The target is the transposase IS204/IS1001/IS1096/IS1165 zinc-finger domain-containing protein from Bacillus smithii.

Target sequence: MHSHFITKLLGLEDVEITHVEDQITDFEIHIQTPVKVQKCPCCQKETSSVHDDRMQKIRDVKVFEKYCFLISRKRRYRCKSCGIRFYEPYSFLER

Starting minibinder: NHNKNKKIRYFKSLKAVLKALKGKKKRRRLREGIRFARRIASQPRIKFPKDKYGPRIDFFFRMDKNMTVVAVAYRDKKGRLRMKYRIEEQ

Predicted complex (target, then binder):
Amino acid sequence: MHSHFITKLLGLEDVEITHVEDQITDFEIHIQTPVKVQKCPCCQKETSSVHDDRMQKIRDVKVFEKYCFLISRKRRYRCKSCGIRFYEPYSFLER
Amino acid sequence: NHNKNKKIRYFKSLKAVLKALKGKKKRRRLREGIRFARRIASQPRIKFPKDKYGPRIDFFFRMDKNMTVVAVAYRDKKGRLRMKYRIEEQ
């Protein structure tokens, strides 16, 4: 039963699932947060300008007698005022 | 150029997909997978991403080396959870 992993996933807020891959050898759940207005950590001005992203494997546990990965799309935003690039804060990980 | 063609068959119901699968193990695997997919897609805290054809979540269930069943969860105009299916073969 996969209830423990599902329980942890269901405790997340503001999470989109894009797709799930149940492969012969592994199981992947691909998640992301919606694009949101962010405050620049340097100058505190707001931005919703997404610069790029990267995929991050954030959990490696055994579910369904398979290795299970939670694959998170982590977006980097760009402050239009001061030009720094910064990652969105994660509030849904590690629970 | 490749001589191999990917074959895709579309299905409107789980029953139709199950009839197309060979073997009790594949059918059991798919039934368990779809139960999981419906449980996930029906959760109020899980959001569907935006899509130009409507919000959806794709669930890929590898059946063997050459076959994957894809279940697509989406919500209709009344917000009801719906599923449609395809089989992809190499």

All structures and binding changes described here are computational predictions, not measurements.

The first variant combines R29D, R45Y, K47R and I57N. Binder Arg29 forms a salt bridge with target Asp22, Arg45 bonds to the Leu10 backbone, Lys47 pairs with the backbone of Val15 and Ile17, and Ile57 rests on Ile17. The variant scores below the starting design, which remains the parent. Binder Asp29 and Arg47 form salt bridges with target Lys66 and Asp14, and Tyr45 adds nonpolar contact. However, both the backbone bond and the packing at target Ile17 fade, which may outweigh those additions.

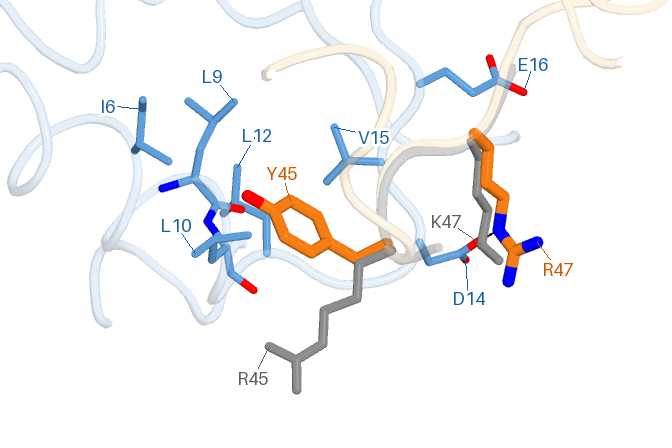
K47R and R45Y near target Leu10, Asp14 and Glu16, with old side chains gray, new ones orange and target residues blue. Dashes in these pictures mark polar contacts in a single prediction; the text follows the consensus of the predictions, so the two can differ.

Q43R, I46A, P49I and R62N alter binder residues that touch, respectively, target Leu10, Leu9 and Ile17, Glu16 through Thr18, and Asp22 through Ile24. The result is a large predicted loss. No reliable complex emerges, so the mutation responsible cannot be identified.

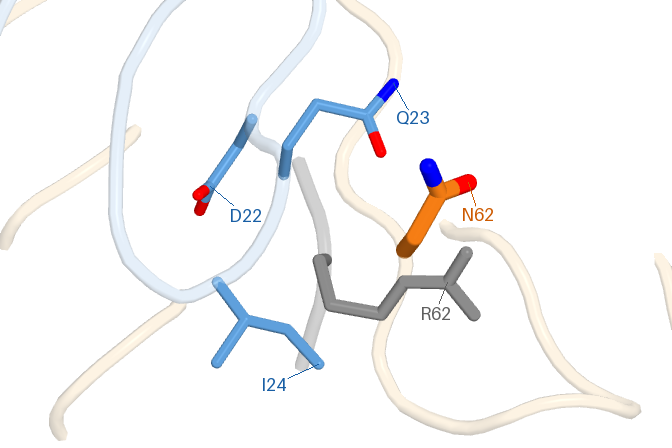
R62N beside target Asp22, Gln23 and Ile24.

The next variant carries Q43M, K47R, P49A and V72I. Binder Gln43 contacts target Leu10, Lys47 and Pro49 line the strand around Glu16, and Val72 has no lasting contact. It scores far below the parent, and its placement is too uncertain to suggest why.

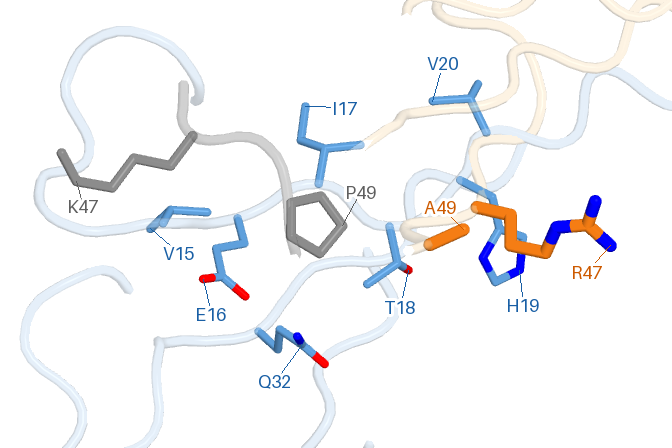
K47R and P49A overlaid on the parent's pose near target Val15 through Val20.

D58A, R62K and D64A lie in the binder's second strand. There, Asp58 and Arg62 make backbone bonds with target Val20 and Asp22, Arg62 also engages Gln23 and Ile24, and Asp64 grazes Ile24. The variant is predicted to bind more weakly. Those backbone bonds survive, but binder Lys62 lacks the Gln23 hydrogen bond and Ile24 contact, and Lys47 loses its bond to target Val15. These losses may add up.

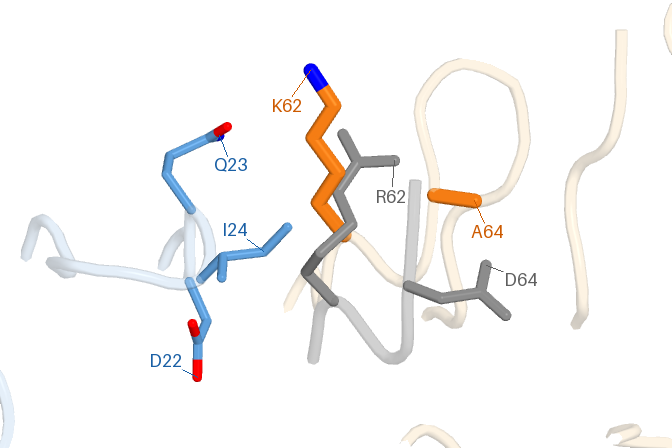
R62K and D64A near target Asp22, Gln23 and Ile24.

I40V, K47R and R62V change the binder's helical contact with target Ile6 and its strand contacts around Glu16 and Gln23. Together they are predicted to be strongly deleterious. The binding mode is unresolved, and their separate effects are unknown.

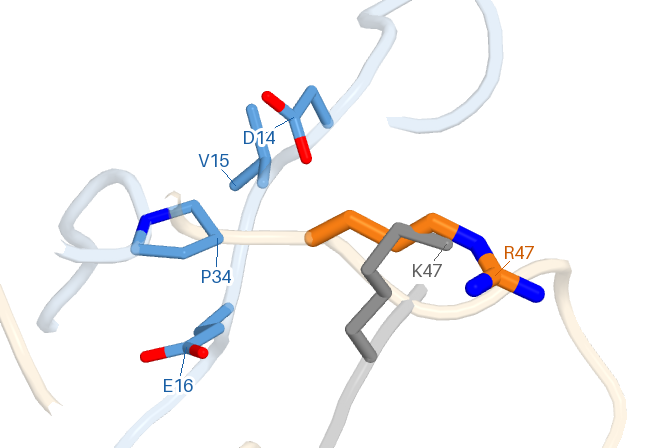
K47R overlaid on the parent's pose near target Asp14, Val15 and Glu16.

In I46Y, F48W, I57A and F59M, the original binder residues mostly meet nonpolar surface: Ile46 and Ile57 touch target Ile17, Phe59 touches Val20, and Phe48 only brushes Glu16. A large predicted loss follows, with no dependable docking. Reshaping several neighboring hydrophobic side chains may spoil their fit.

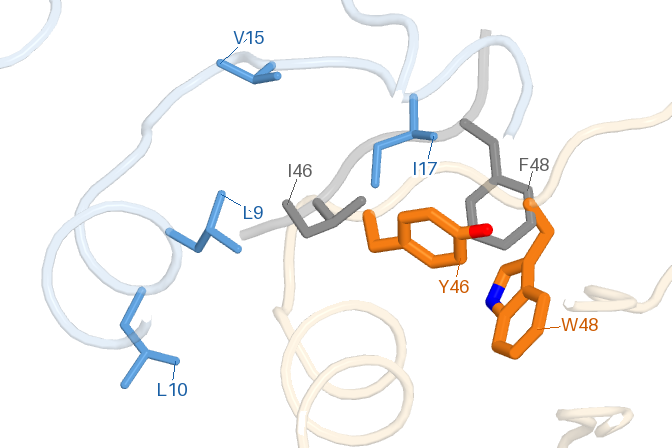
I46Y and F48W near target Leu9, Leu10, Val15 and Ile17.

P49F alone replaces the binder proline lying against target Glu16, Ile17 and Thr18. It is predicted to be very harmful. The complex is poorly defined, plausibly because a phenyl ring is too bulky so close to the target strand.

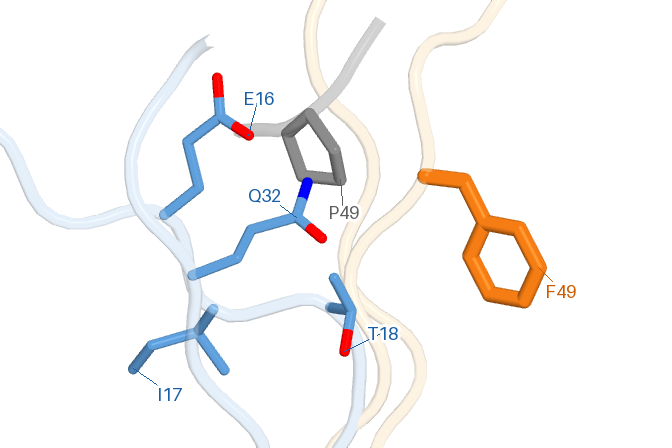
P49F overlaid on the parent's pose near target Glu16, Ile17, Thr18 and Gln32.

I40T, I57L and R62K affect binder residues contacting target Ile6, Ile17 and Asp22 through Ile24, respectively. This variant scores far below the parent and adopts no trustworthy pose. A polar threonine may suit the hydrophobic surface poorly, though its effect is not isolated.

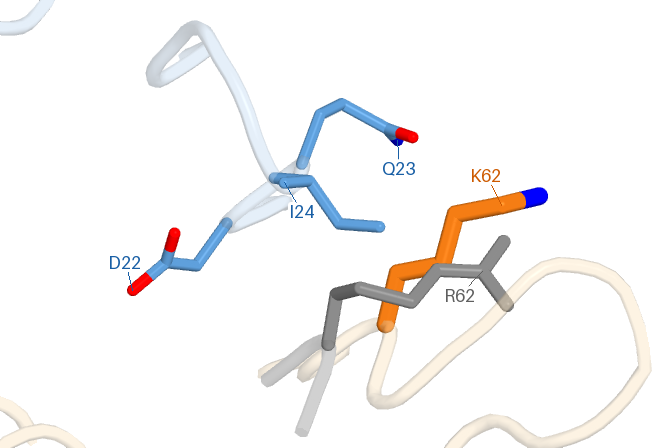
R62K beside target Asp22, Gln23 and Ile24.

Q43W changes a binder loop residue that leans on target Leu10. The variant is predicted to bind more tightly and becomes the parent. Trp43 contacts both Ile6 and Leu10 of the target, while binder Phe36 leaves Ile6, and Arg29 and Arg39 reach target Ile24 and Phe64. The large indole ring probably covers this nonpolar helical face better than polar glutamine does.

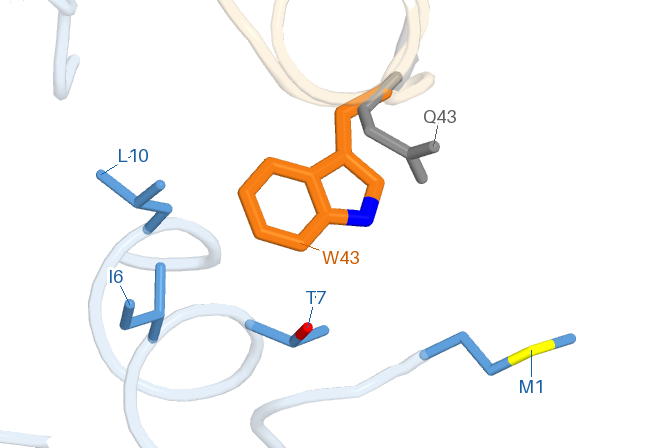
Q43W near target Ile6, Thr7 and Leu10, with the old binder overlaid on the new pose.

F36R, F48M, F61I and R62M are then combined. Binder Phe36 sits against target Phe27, Val63 and Phe64, Phe48 has no steady contact, Phe61 touches Asp22, and Arg62 spans Asp22 through Ile24. The set gives a predicted gain and is carried forward. Binder Arg36 forms a salt bridge with target Asp22, although it approaches the like-charged Lys66. Met62 keeps the backbone bond, Met48 and Ile61 make only marginal contact, and Trp43 extends to target His2 and Ile29. The salt bridge or the wider tryptophan contact may contribute, but no mutation can be credited individually.

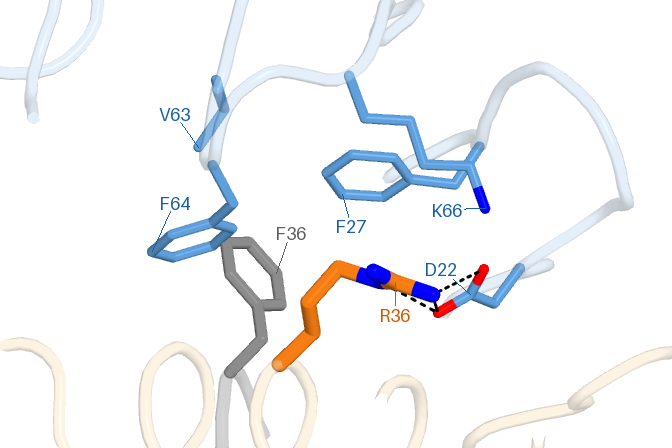
F36R among target Asp22, Phe27, Val63, Phe64 and Lys66.

The next mutations are P44A, I46R, M48E and I57R. Binder Pro44 skims target Leu10, Ile46 contacts Leu10, Val15 and Ile17, and Ile57 and, faintly, Met48 touch Ile17. The variant is predicted to bind much more weakly and has no settled position. Placing charges around the hydrophobic Ile17 is a plausible cause.

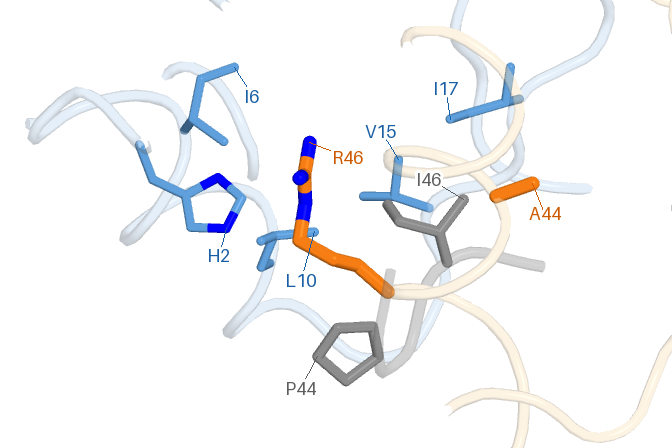
I46R and P44A overlaid on the parent's pose near target Leu10, Val15 and Ile17.

G33R adds a long side chain to the binder's second helix, where glycine makes only glancing contact with target Asp22. It is predicted to be strongly deleterious. No credible complex forms despite the potential charge pairing, suggesting that there is too little room here.

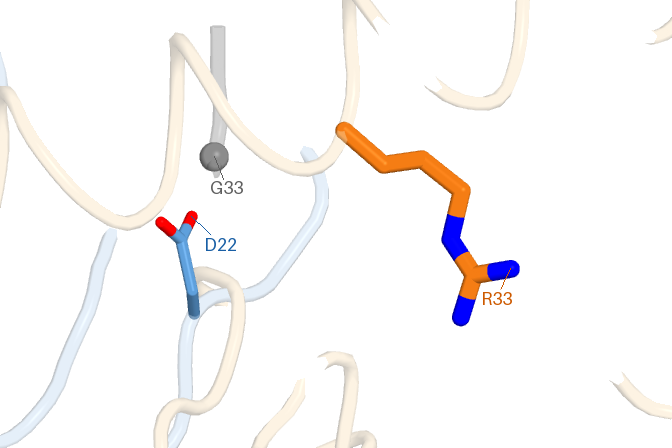
G33R overlaid on the parent's pose beside target Asp22.

K6V, R39K, W43L and M48F come together. Binder Lys6 has no stable contact, Arg39 touches target Phe64, and Met48 grazes Ile17, while Trp43 reaches His2, Ile6, Leu10, Ile17, Ile29 and Phe64. The predicted loss is large, and the pose is uncertain. Leucine probably cannot cover the tryptophan's surface, though the other mutations may contribute.

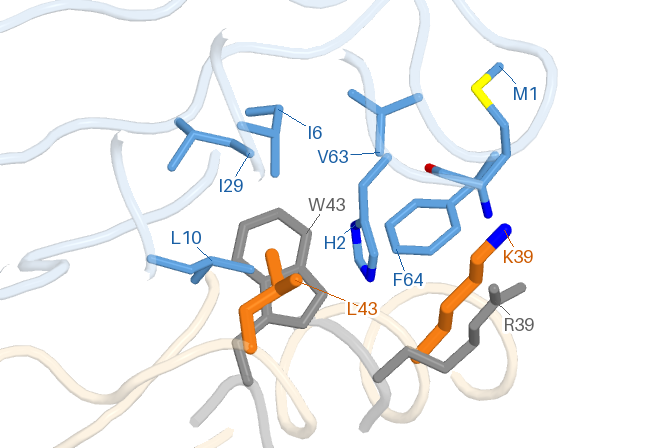
W43L and R39K overlaid on the parent's pose near target His2, Ile6, Leu10 and Phe64.

P44S replaces a binder proline that scarcely meets target Leu10. The variant scores far below the parent, without a convincing docked structure. Contacts do not explain this, but proline's rigidity may shape the loop carrying Trp43.

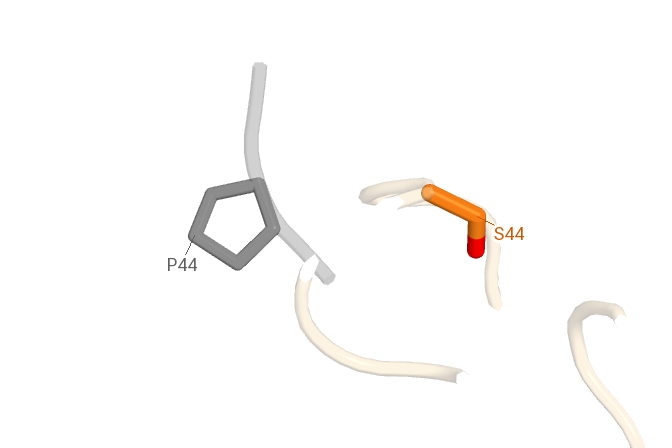
P44S overlaid on the parent's pose, with no target residue near enough to be drawn.

R39M, R45L, K47N and I57F alter binder contacts with target Phe64, Gly11, Asp14 through Ile17, and Ile17, respectively. The combination is predicted to be very harmful, leaving the binding mode undefined. Asparagine cannot preserve the salt bridge between binder Lys47 and target Asp14, which may be part of the cause.

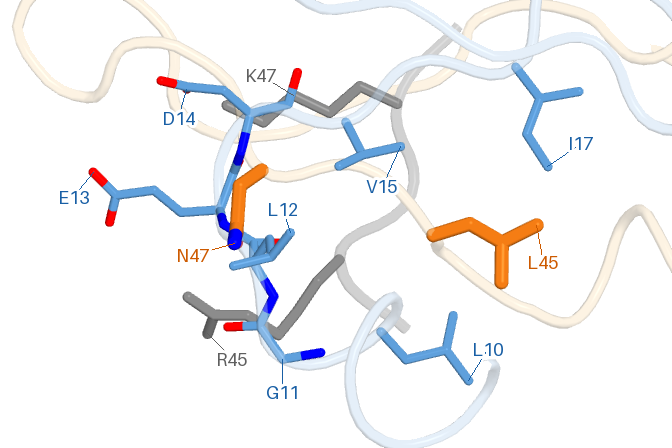
K47N and R45L overlaid on the parent's pose near target Gly11, Asp14 and Val15.

G33Y, P44W and F60K replace binder Gly33 and Pro44, which lightly touch target Asp22 and Leu10, and Phe60, which lies over His19 and Glu21 and pairs with the target backbone. This variant is predicted to bind far more weakly and cannot be placed reliably. That agrees with the single mutations at binder positions 33 and 44, leaving the effect of F60K unknown.

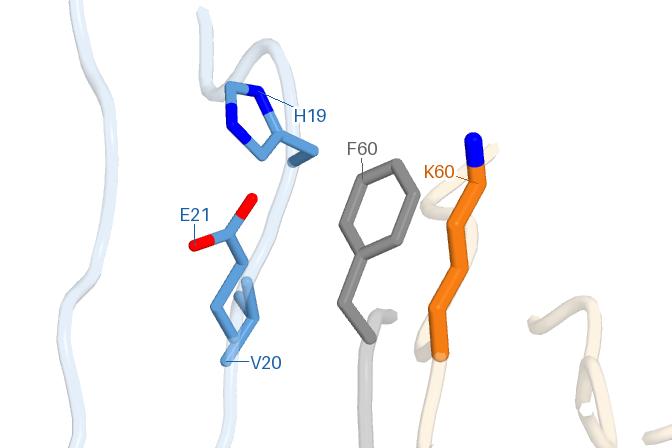
F60K near target His19, Val20 and Glu21.

R36F, P49A and M62R restore two original residues and replace a proline. Binder Arg36 contacts target Asp22, Phe64 and Lys66, Pro49 lies along Glu16 through Thr18, and Met62 spans Asp22 through Ile24. The set is predicted to be beneficial and is retained. Binder Phe36 regains target Phe27 and Val63 and removes a positive charge near Lys66, while Arg62 again hydrogen-bonds to Gln23. Ala49 forms a backbone bond with target Ile17, probably through the amide hydrogen that proline lacks. Any of these may contribute, and P49A also appeared in an earlier variant with a large predicted loss, so context matters.

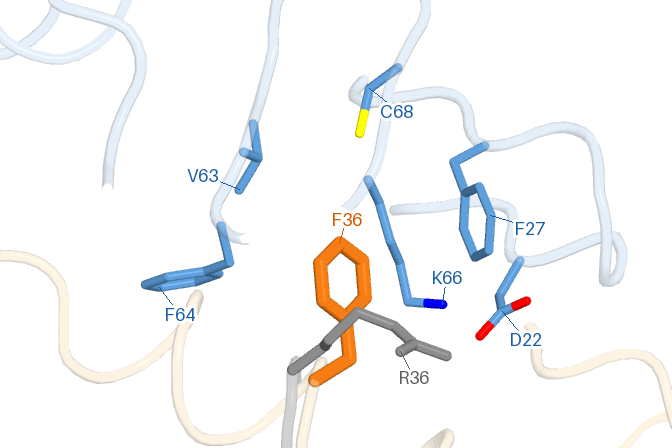
R36F near target Phe27, Val63, Phe64 and Lys66.

This last variant is the best overall. It differs from the start by Q43W, F48M, P49A and F61I, has a confidently modelled interface and is predicted to bind much more tightly.

Final sequence: NHNKNKKIRYFKSLKAVLKALKGKKKRRRLREGIRFARRIASWPRIKMAKDKYGPRIDFFIRMDKNMTVVAVAYRDKKGRLRMKYRIEEQ

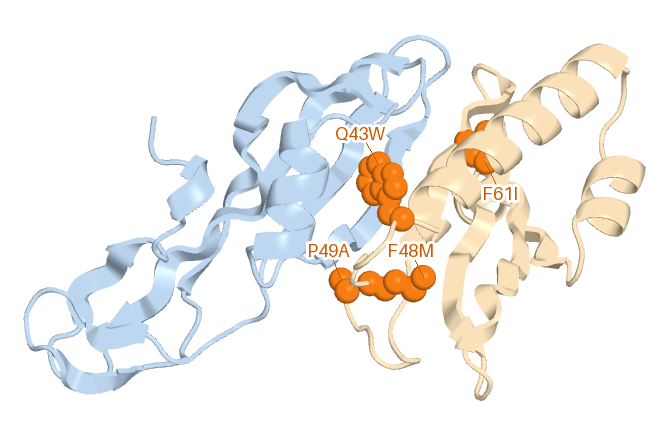
The final complex, with the target pale blue, the binder pale orange and side chains that differ from the start as orange spheres.

The predictions favor a binder that pairs with the target backbone at Ile17, Thr18, Val20 and Asp22, here through binder positions 47, 49, 58, 60 and 62, while covering the adjacent hydrophobic surface. Tryptophan at binder position 43, the only individually demonstrated predicted gain, spans target Ile6, Leu10, Ile17, Val63 and Phe64. The favored design surrounds it with nonpolar Phe36, Ile40, Ile46, Ile57 and Phe59, lays Phe60 over target His19 and Glu21, and uses Arg29 and Arg62 to engage target Asp22 and Gln23.

The predictions also favor a small residue at binder position 49, glycine at 33 and proline at 44, although the last two hardly contact the target. They argue against bulk at 33 or 49 and, less certainly because those mutations came in groups, against polar or charged replacements for the binder's isoleucines around target Ile17.